# Reading a Flat, Charged Surface: One Minibinder Against a DUF2190 Protein

The target is a DUF2190 family protein from Deinococcus, and the binder covers a face built mostly from strands. At its middle sit two aromatic residues, F60 and Y61, with W23 and H73 nearby. Basic residues surround them: R65, R69, R77 and K79. D64 is a lone acidic spot, and the loop around T7 and G8 forms one edge. A good partner has to satisfy both greasy rings and positive charge.

Target sequence: MSTIKPTGSHAGPSARDLTPYQWRAAKLTGSASSNDSAEVENDQEIDVAGAGDTVIGIIFYPGDRKGARTTLHTQGRLKIKGGEALKAGDKLKAGADGVGMKAAAGEKAFGIVLEAGPVGAIVPFEFDHSTA

The binder is an 89-residue helical minibinder. Helix 1 lies over F60 and Y61, helix 2 runs past H73 and the T7/G8 loop, and the start of helix 3 reaches R69.

Starting binder sequence: SRLERARRELFRFLLNVNEQVRGESASEIREYAEYVKNMPYDQFDRLGYTKEEVLELVLGFLESIANSGRLASEAEILRRVEDFIRRNR

A model of the two together, with the target as the first chain:
């Protein structure tokens, strides 16, 4: 069963060393990077998303220092590390350190889990913003 | 040095590609190979490697995994990176 079909990507400067965070939800910080050529393109820094943050994608290639390029997958069928046990059909929100958590009714969600997994599992989901 | 940073960045990149395709079938890996043609690679331009060069490395790596049905070991990734650097320097 296929579990990955990304259809969009985004690269930008890292807010910090993001190397621990492949498979984690990411946000734009609203801050510009002063690294070499970061300020001449899409300058908003990428950081790990947490509770309440708008998730723009999932970290694929994390930059290893502030200003280093991080690449996100931003559309399609993606994967995320779960912060709790998740089931197919669960709506996703970000939790601490960018893990996927089940969104409660009425909360903003960035995706829908496609396959169940225990806590800590990398689970497939469809990237799609909604209200749970 | 720039060469040492290139070695480290390419190794990390292939390691992340390896993890990205863990558990995927050969046909899904080949679909992912089509997707990566459109990803940004500009971090490698600063290290002296064009998108075309890095993409050739990444596509060959993905095809190898698809054909063998096995993820690459760290030793195999290192070998591919060293061969790439030698070939393109």
């Amino acid at each position: 069963m296929s579990t990955i079909k990304p259809t969009g990507s985004h690269a930008g400067p890292s807010a910090r060393d993001l190397t621990p965070y492949q498979w984690r939800a990411a946000k734009l910080t609203g801050s510009a990077s002063s690294n070499d050529s970061a300020e001449v393109e899409n300058d908003q820094e990428i950081d790990v998303a947490g509770a309440g943050d708008t998730v723009i994608g999932i970290i694929f290639y994390p930059g290893d220092r502030k200003g280093a390029r991080t690449t996100l997958h931003t559309q399609g069928r993606l994967k995320i590390k779960g912060g709790e046990a998740l089931k197919a059909g669960d709506k996703l929100k970000a939790g601490a350190d960018g893990v996927g958590m089940k969104a409660a009714a009425g909360e903003k969600a960035f995706g829908i889990v496609l396959e169940a997994g225990p806590v800590g599992a990398i689970v497939p989901f469809e990237f799609d913003h909604s209200t749970a | 040095s720039r060469l040492e940073r290139a070695r480290r960045e390419l190794f990390r990149f292939l390691l992340n590609v390896n993890e990205q395709v863990r558990g995927e079938s050969a046909s899904e890996i080949r679909e992912y190979a089509e997707y990566v043609k459109n990803m940004p690679y500009d971090q490698f331009d600063r290290l002296g490697y064009t998108k075309e060069e890095v993409l050739e490395l990444v596509l060959g790596f993905l095809e190898s995994i698809a054909n063998s049905g096995r993820l690459a070991s760290e030793a195999e990734i290192l070998r591919r990176v060293e061969d790439f650097i030698r070939r393109n320097r």

Every structure and every binding outcome here is computed, not measured in a lab. Each mutant is compared with the parent, the best design so far, and its mutations carry forward only if it is predicted to bind better.

## 1. R12K/E19A/E31I

Three mutations go into the starting design. On helix 1, the binder's R12 packs on the target's Y61 and hydrogen-bonds to it and to the backbone of P62. E19, also on helix 1, only grazes Q22 and W23, and E31 on helix 2 sits loosely near K5. Tell me what R12K/E19A/E31I does to affinity for the target.

Prediction: Lowers it, by a large margin. K12 keeps the packing and the P62 bond but loses the hydrogen bond to Y61. A19 packs on W23, and I31 changes little. Lysine has fewer hydrogen-bonding groups than arginine, which may contribute, but the three mutations aren't separated.

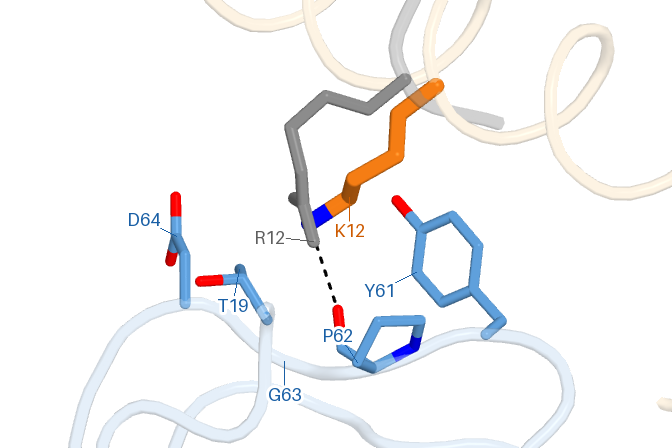
R12K in close-up, with the old side chain gray, the new one orange, and target residues including Y61, P62 and D64 blue. These views use one predicted model apiece and draw its polar contacts as dashes; the description keeps to bonds found in a majority of the models.

## 2. R5H

R5, near the start of helix 1, forms a salt bridge with the target's D64, though it also sits close to the like-charged R65. Does R5H leave binding unchanged?

Prediction: No, binding goes down. H5 makes only faint contact with D64 and R65. Histidine is shorter than arginine and mostly uncharged at neutral pH, so the likely cost is the salt bridge.

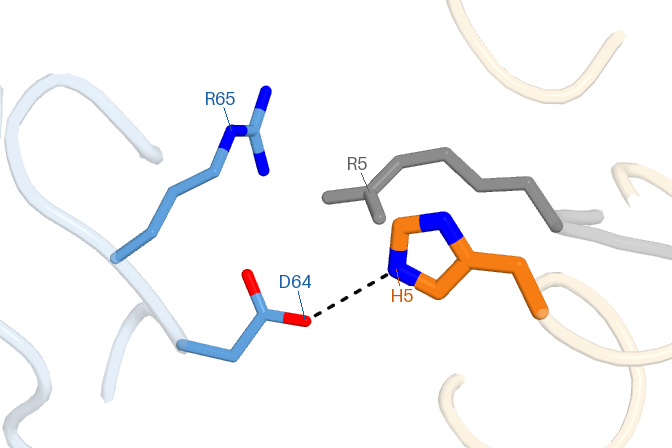
R5H beside the target's D64 and R65.

## 3. N16D

N16 is in the middle of helix 1. Its side chain packs on the target's Q22 and hydrogen-bonds to the backbone of F60, while its own backbone bonds to Q22. If we make N16D, do we lose affinity?

Prediction: Yes, affinity falls a long way. The model can't settle on a way for this mutant to dock, so there are no new contacts to read. Aspartate is almost the same size as asparagine, which points to the added negative charge as the probable problem.

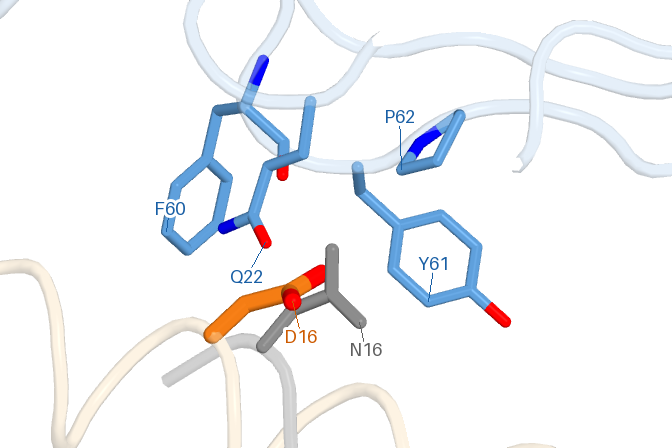
N16D near the target's Q22, F60, Y61 and P62.

## 4. Q20K/Y32E/Y35F

Q20, late in helix 1, packs on the target's I4, W23 and F60. On helix 2, Y32 packs on P6 and H73 and hydrogen-bonds to H73. Y35 packs on P6, T7, G8 and H73, with hydrogen bonds to H73 and the backbone of G8. I only have budget for variants that improve binding. Does Q20K/Y32E/Y35F qualify?

Prediction: It doesn't; binding goes down. The binder shifts on the surface. K20 now packs on H73 and L78 and bonds to the backbone of R77, E32 has no lasting contact, and F35 keeps some packing but no hydrogen bonds. Losing the tyrosines' polar contacts with H73 may hurt, though the trial can't say which mutation matters most.

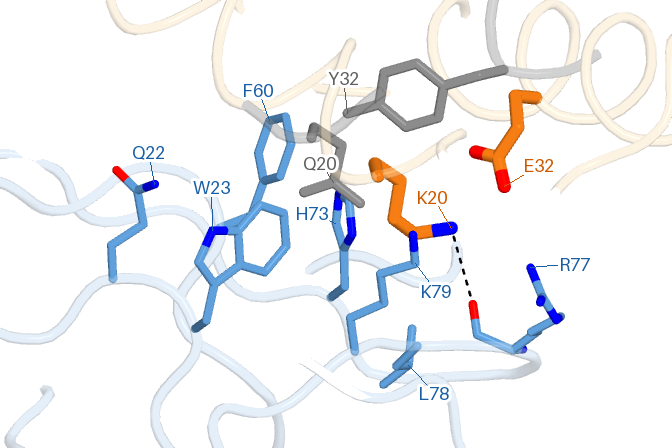
Q20K and Y32E, with the target's W23, F60, H73, R77 and K79 among the residues drawn.

## 5. M39T

M39 sits in the loop after helix 2 and packs on the target's F60. Tell me what M39T does to affinity for the target.

Prediction: Lowers it, and strongly. No dependable docked arrangement emerges. Threonine is smaller and more polar than methionine, so it is probably a poorer partner for an aromatic ring.

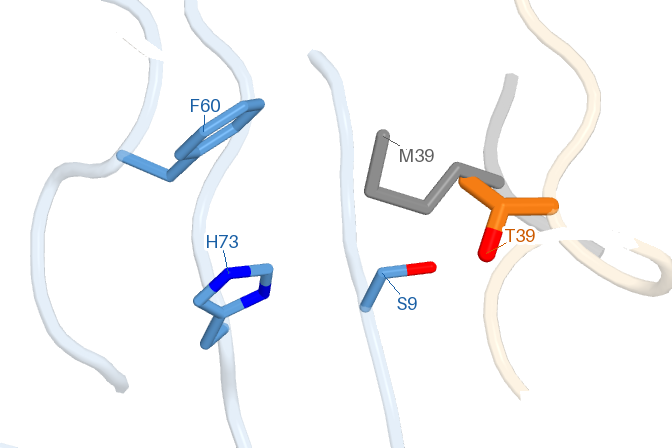
M39T laid onto the parent's pose, near the target's S9, F60 and H73.

## 6. N16A/Y35M/A72P

This mutant returns to two familiar positions. N16 touches the target's Q22 and F60, and Y35 packs on P6, T7, G8 and H73 while hydrogen-bonding to H73 and the backbone of G8. The third residue, A72, is in a loop with no lasting target contact. Does N16A/Y35M/A72P leave binding unchanged?

Prediction: No, binding goes up. A16 packs on F60, and M35 packs on P6, T7 and H73 without the hydrogen bonds. P72 still touches nothing on the target. Nearby, E19 gains packing on W23 and I122 and a backbone hydrogen bond to K79, while Q20 gives up I4, W23 and F60. Small, uncharged alanine may simply fit against F60, but credit can't be divided among the three. All three mutations carry forward into the new parent.

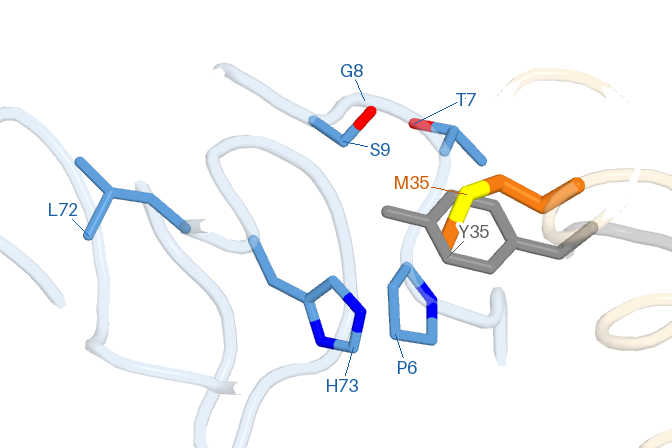
Y35M, with the target's P6, T7, G8 and H73 among the residues drawn.

## 7. E31K

E31 is on helix 2, at the edge of the interface, and only brushes the target's K5. If we make E31K, do we lose affinity?

Prediction: No, we gain it. K31 has no steady contact of its own. The differences lie elsewhere: the binder's E24 and E28 now pack on R77, and M35 packs on G8. Direct contacts at position 31 don't explain the gain. E31K joins N16A, Y35M and A72P in the parent.

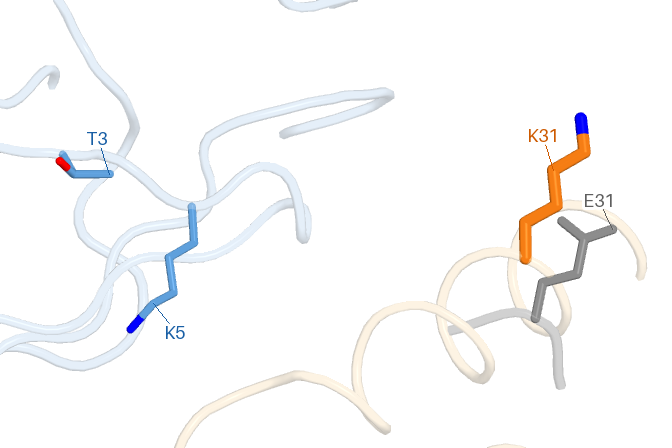
E31K near the target's T3 and K5.

## 8. F13Y

F13, on helix 1, packs on both of the target's central aromatics, F60 and Y61. The mutation adds a single hydroxyl group. I only have budget for variants that improve binding. Does F13Y qualify?

Prediction: It doesn't; binding drops sharply. Y13 still packs on F60 and Y61, but Q20 loses its bond to the backbone of R77, and E24 and E28 lose their packing on R77. A polar hydroxyl may be poorly tolerated in this greasy contact.

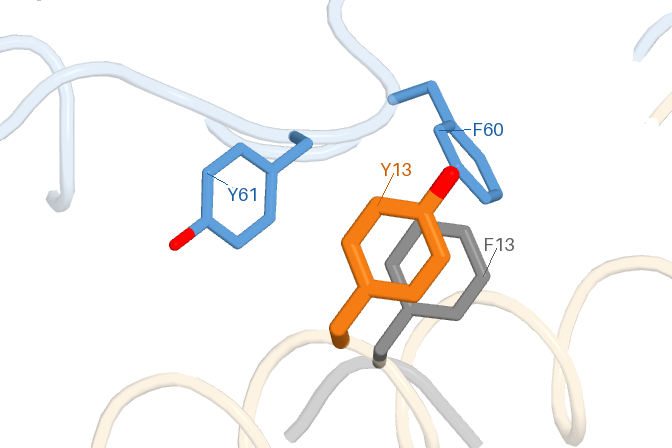
F13Y against the target's F60 and Y61.

## 9. E9R/E24P/E28Q

In the parent, E9 on helix 1 hydrogen-bonds to the target's Y61. E24, in the loop between helices 1 and 2, packs on R77 and forms a salt bridge with it. E28, on helix 2, also packs on R77. Tell me what E9R/E24P/E28Q does to affinity for the target.

Prediction: Lowers it, heavily. R9 reaches Y61 only through its backbone and sits near the like-charged R65. P24 keeps the packing but can't form a salt bridge, and Q28 lets go of the target. Together the mutations strip negative charge from a binder facing a basic surface, a plausible cause, though none is tested alone.

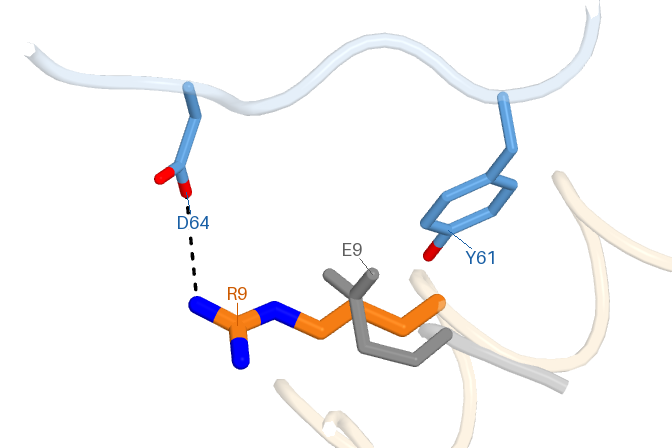
E9R near the target's Y61 and D64.

## 10. R5Q

R5 comes up again, in a changed setting. In this parent it no longer forms a salt bridge with the target's D64 and merely sits near R65, positive beside positive. Does R5Q leave binding unchanged?

Prediction: Yes, roughly unchanged. Q5 makes no steady contact. With no salt bridge left to lose, removing the charge probably costs little. A tie doesn't replace the parent, so R5 stays.

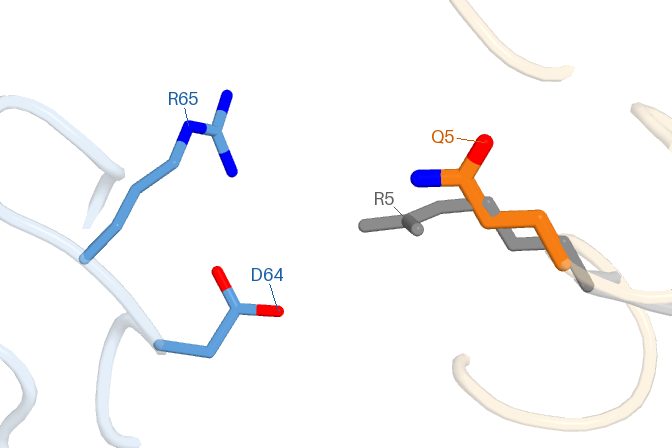
R5Q beside the target's D64 and R65.

## 11. F13Y/V21A/Y32H

F13 packs on the target's F60 and Y61, V21 lightly touches K79 from the end of helix 1, and Y32 on helix 2 packs on H73 and hydrogen-bonds to it. If we make F13Y/V21A/Y32H, do we lose affinity?

Prediction: Yes, affinity falls far. Y13 keeps its packing, but A21 and H32 have no steady contact, and E24 and E28 no longer pack on R77. F13Y is already predicted to be costly alone, and losing the larger tyrosine ring at position 32 may add to that.

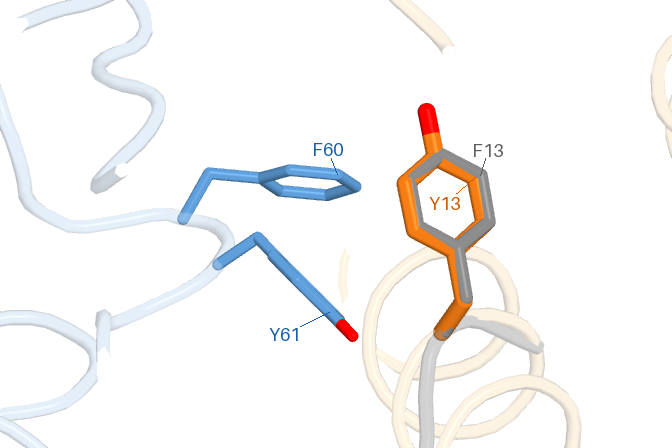
F13Y, this time alongside V21A and Y32H, against the target's F60 and Y61.

## 12. E24W/E28W/Q43A

E24 packs on the target's R77 and forms a salt bridge with it, E28 packs on the same arginine, and Q43 at the start of helix 3 packs on Y61. I only have budget for variants that improve binding. Does E24W/E28W/Q43A qualify?

Prediction: It doesn't; binding goes down. Both tryptophans pack on R77, but the salt bridge is gone, and A43 makes only slight contact with R69. Packing alone may not make up for lost opposite charge, although Q43A could also contribute.

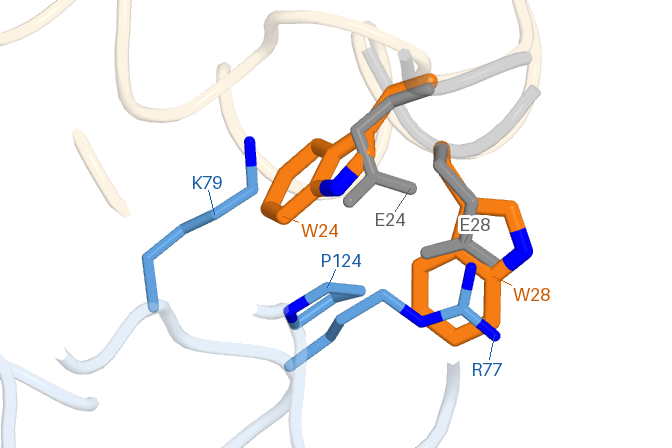
E24W and E28W around the target's R77, K79 and P124.

## 13. F13L/Y32R/M35I

F13 packs on the target's F60 and Y61, Y32 packs on H73 and hydrogen-bonds to it, and M35 packs on G8 and H73. Tell me what F13L/Y32R/M35I does to affinity for the target.

Prediction: Lowers it. L13 holds on to Y61 but not F60, R32 swaps H73 for the backbone of R77, and I35 only skims T7, G8 and H73. Leucine has no aromatic ring to offer F60, one likely factor among three mutations.

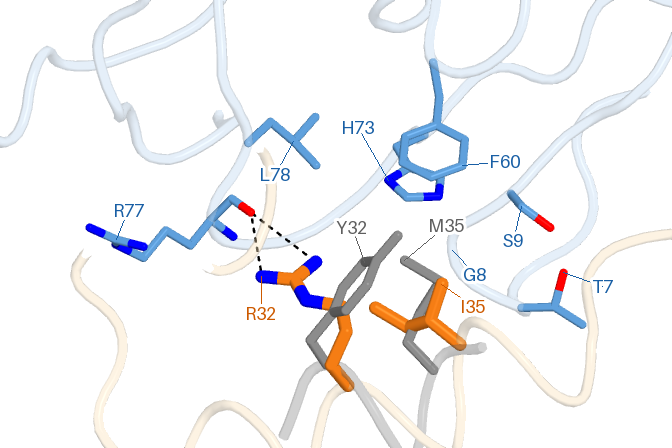
M35I and Y32R, with the target's G8, F60, H73 and R77 among the residues drawn.

## 14. R12N/Q20E/M35E

R12 packs on the target's Y61 and hydrogen-bonds to it and to the backbone of P62. Q20 packs on H73 and hydrogen-bonds to H73 and the backbone of R77, and its own backbone bonds to K79. M35 packs on G8 and H73. Does R12N/Q20E/M35E leave binding unchanged?

Prediction: No, binding goes down, and steeply. The model finds no trustworthy placement for this mutant. Asparagine is much shorter than arginine, and M35E puts a charge where a nonpolar side chain was packing. Either could matter; the trial doesn't separate them.

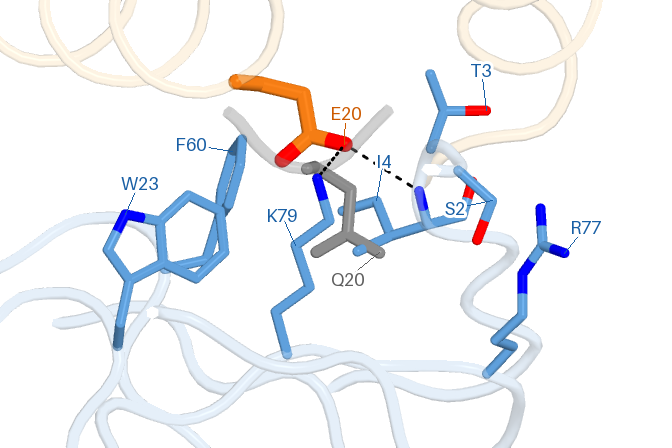
Q20E, with the target's W23, F60, R77 and K79 among the residues drawn.

## 15. F13S/R22S/F44L

F13 packs on the target's F60 and Y61. R22, in the loop after helix 1, bonds to K79 through its backbone, and F44 on helix 3 lightly touches Y61. If we make F13S/R22S/F44L, do we lose affinity?

Prediction: Yes, a great deal of it. Once more the predicted docking is too uncertain to interpret. Serine is small and polar, so it can't replace phenylalanine against two aromatic residues, the likeliest single weakness here.

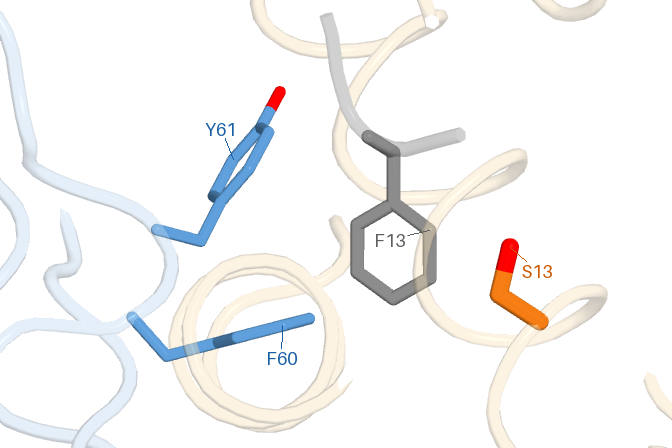
F13S laid onto the parent's pose, against the target's F60 and Y61.

## 16. E24V/M35F/P40A

E24 packs on the target's R77 and forms a salt bridge with it, M35 packs on G8 and H73, and P40, in the loop before helix 3, packs on A11. I only have budget for variants that improve binding. Does E24V/M35F/P40A qualify?

Prediction: It doesn't; binding falls by a wide margin. F35 actually touches more, packing on P6, T7, G8, S9 and H73, and A40 moves to R69. But V24 has no steady contact, and Q20 and E28 lose their holds on R77. Uncharged valine can't pair with an arginine, which may outweigh the extra packing.

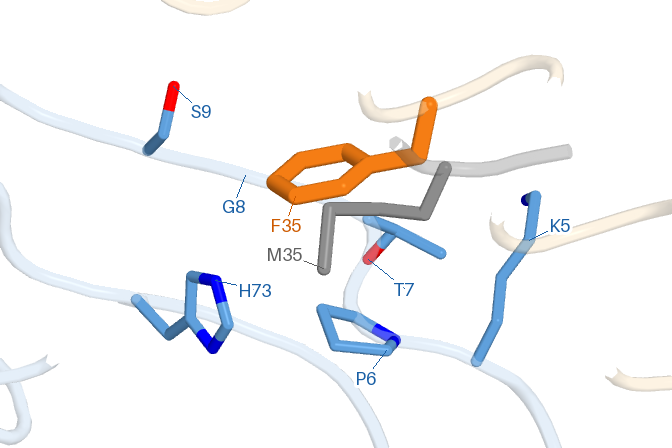
M35F among the target's P6, T7, G8, S9 and H73.

## 17. Y32L

Here Y32 is changed by itself. It packs on the target's H73 and hydrogen-bonds to it. Tell me what Y32L does to affinity for the target.

Prediction: Lowers it, by a lot. L32 barely reaches P6, Q20 stops packing on H73, and E24 stops packing on R77. Leucine has neither an aromatic ring nor a hydroxyl group, so it probably can't do what tyrosine does beside H73.

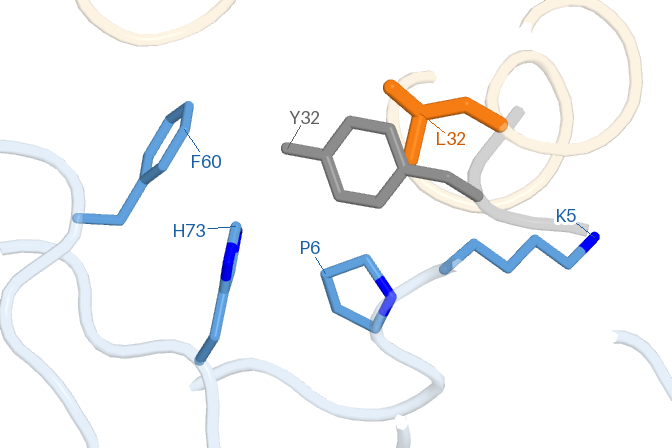
Y32L near the target's K5, P6, F60 and H73.

## 18. Q20Y

Q20 packs on the target's H73 and hydrogen-bonds to it and to the backbone of R77, while its own backbone bonds to K79. Does Q20Y leave binding unchanged?

Prediction: No, binding goes down markedly. Y20 packs on W23, H73 and K79 and keeps both backbone-related bonds, but not the hydrogen bond to H73. E19 loses I122 and its bond to K79, and M35 loses G8. The larger side chain may disturb its neighbors, though the contacts at position 20 alone would not foretell so large a drop.

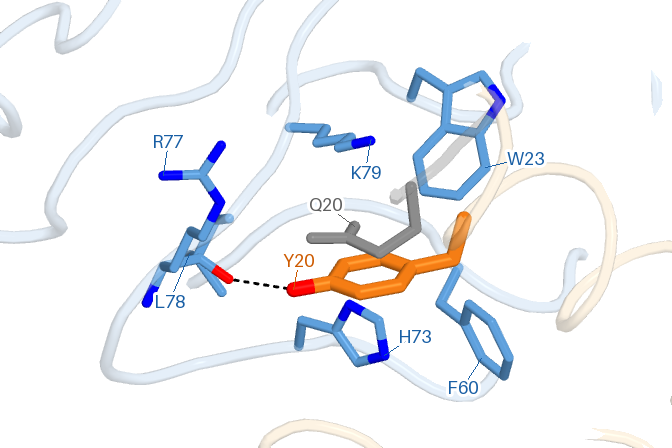
Q20Y, with the target's W23, H73, R77 and K79 among the residues drawn.

## 19. F13R/E24K/Q43K

F13 packs on the target's F60 and Y61, E24 packs on R77 and forms a salt bridge with it, and Q43 packs on Y61. If we make F13R/E24K/Q43K, do we lose affinity?

Prediction: Yes, heavily. No reliable pose results. All three mutations add positive charge against a surface already rich in arginine and lysine, so repulsion is a reasonable suspect.

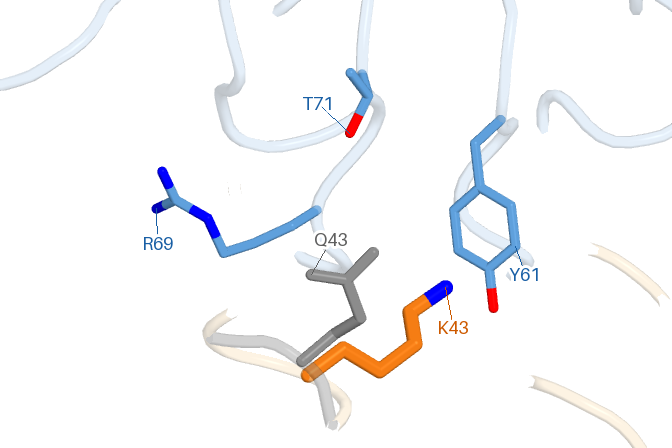
Q43K laid onto the parent's pose, near the target's Y61, R69 and T71.

## The design that comes out ahead

The best design is the E31K mutant from trial 7, which carries N16A, E31K, Y35M and A72P. It is predicted to bind far better than the starting design.

Final binder sequence: SRLERARRELFRFLLAVNEQVRGESASEIRKYAEMVKNMPYDQFDRLGYTKEEVLELVLGFLESIANSGRLPSEAEILRRVEDFIRRNR

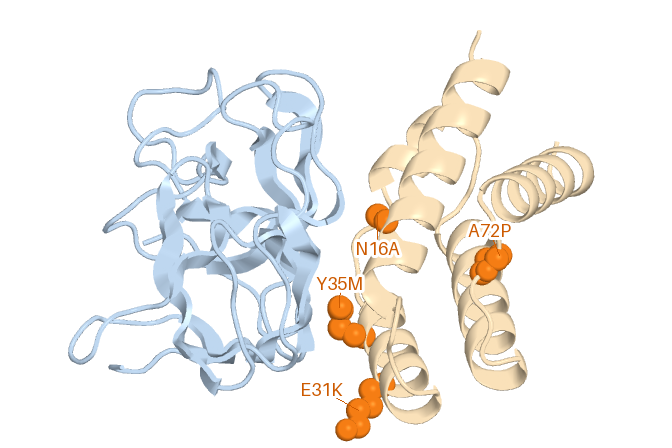
The whole final complex, with the target pale blue, the binder pale orange, and the side chains that differ from the start shown as orange spheres.

## What this target wants from a binder

The predictions favor an aromatic, nonpolar side chain at position 13, against the target's F60 and Y61. Tyrosine fails there on its own, and leucine, serine and arginine all appear in weaker mutants. M39 supports the same patch, and threonine is a poor substitute. At position 16, the model tolerates small, neutral alanine in a successful combination but rejects aspartate.

Beside H73, the predictions favor keeping Y32 and Q20: leucine at 32 and tyrosine at 20 are each costly alone. Methionine at 35 belongs to the best design, while phenylalanine, isoleucine and glutamate there appear only in losing combinations, so its own value remains unproven.

Facing R77, a negative side chain at position 24 looks worth keeping. Proline, tryptophan, valine and lysine all accompany losses, though never alone. R12 deserves similar, equally provisional, protection beside Y61. Position 5 is more forgiving: its charge seems to matter only when it actually pairs with D64.

Above all, the predictions advise against putting polar or charged groups on the F60/Y61 patch, and against giving up negative charge near R77. They also advise against judging a mutation by contact count alone, since several mutants here keep or gain packing and still fall behind. At the rim, E31K shows that a helpful mutation need not touch the target steadily at all.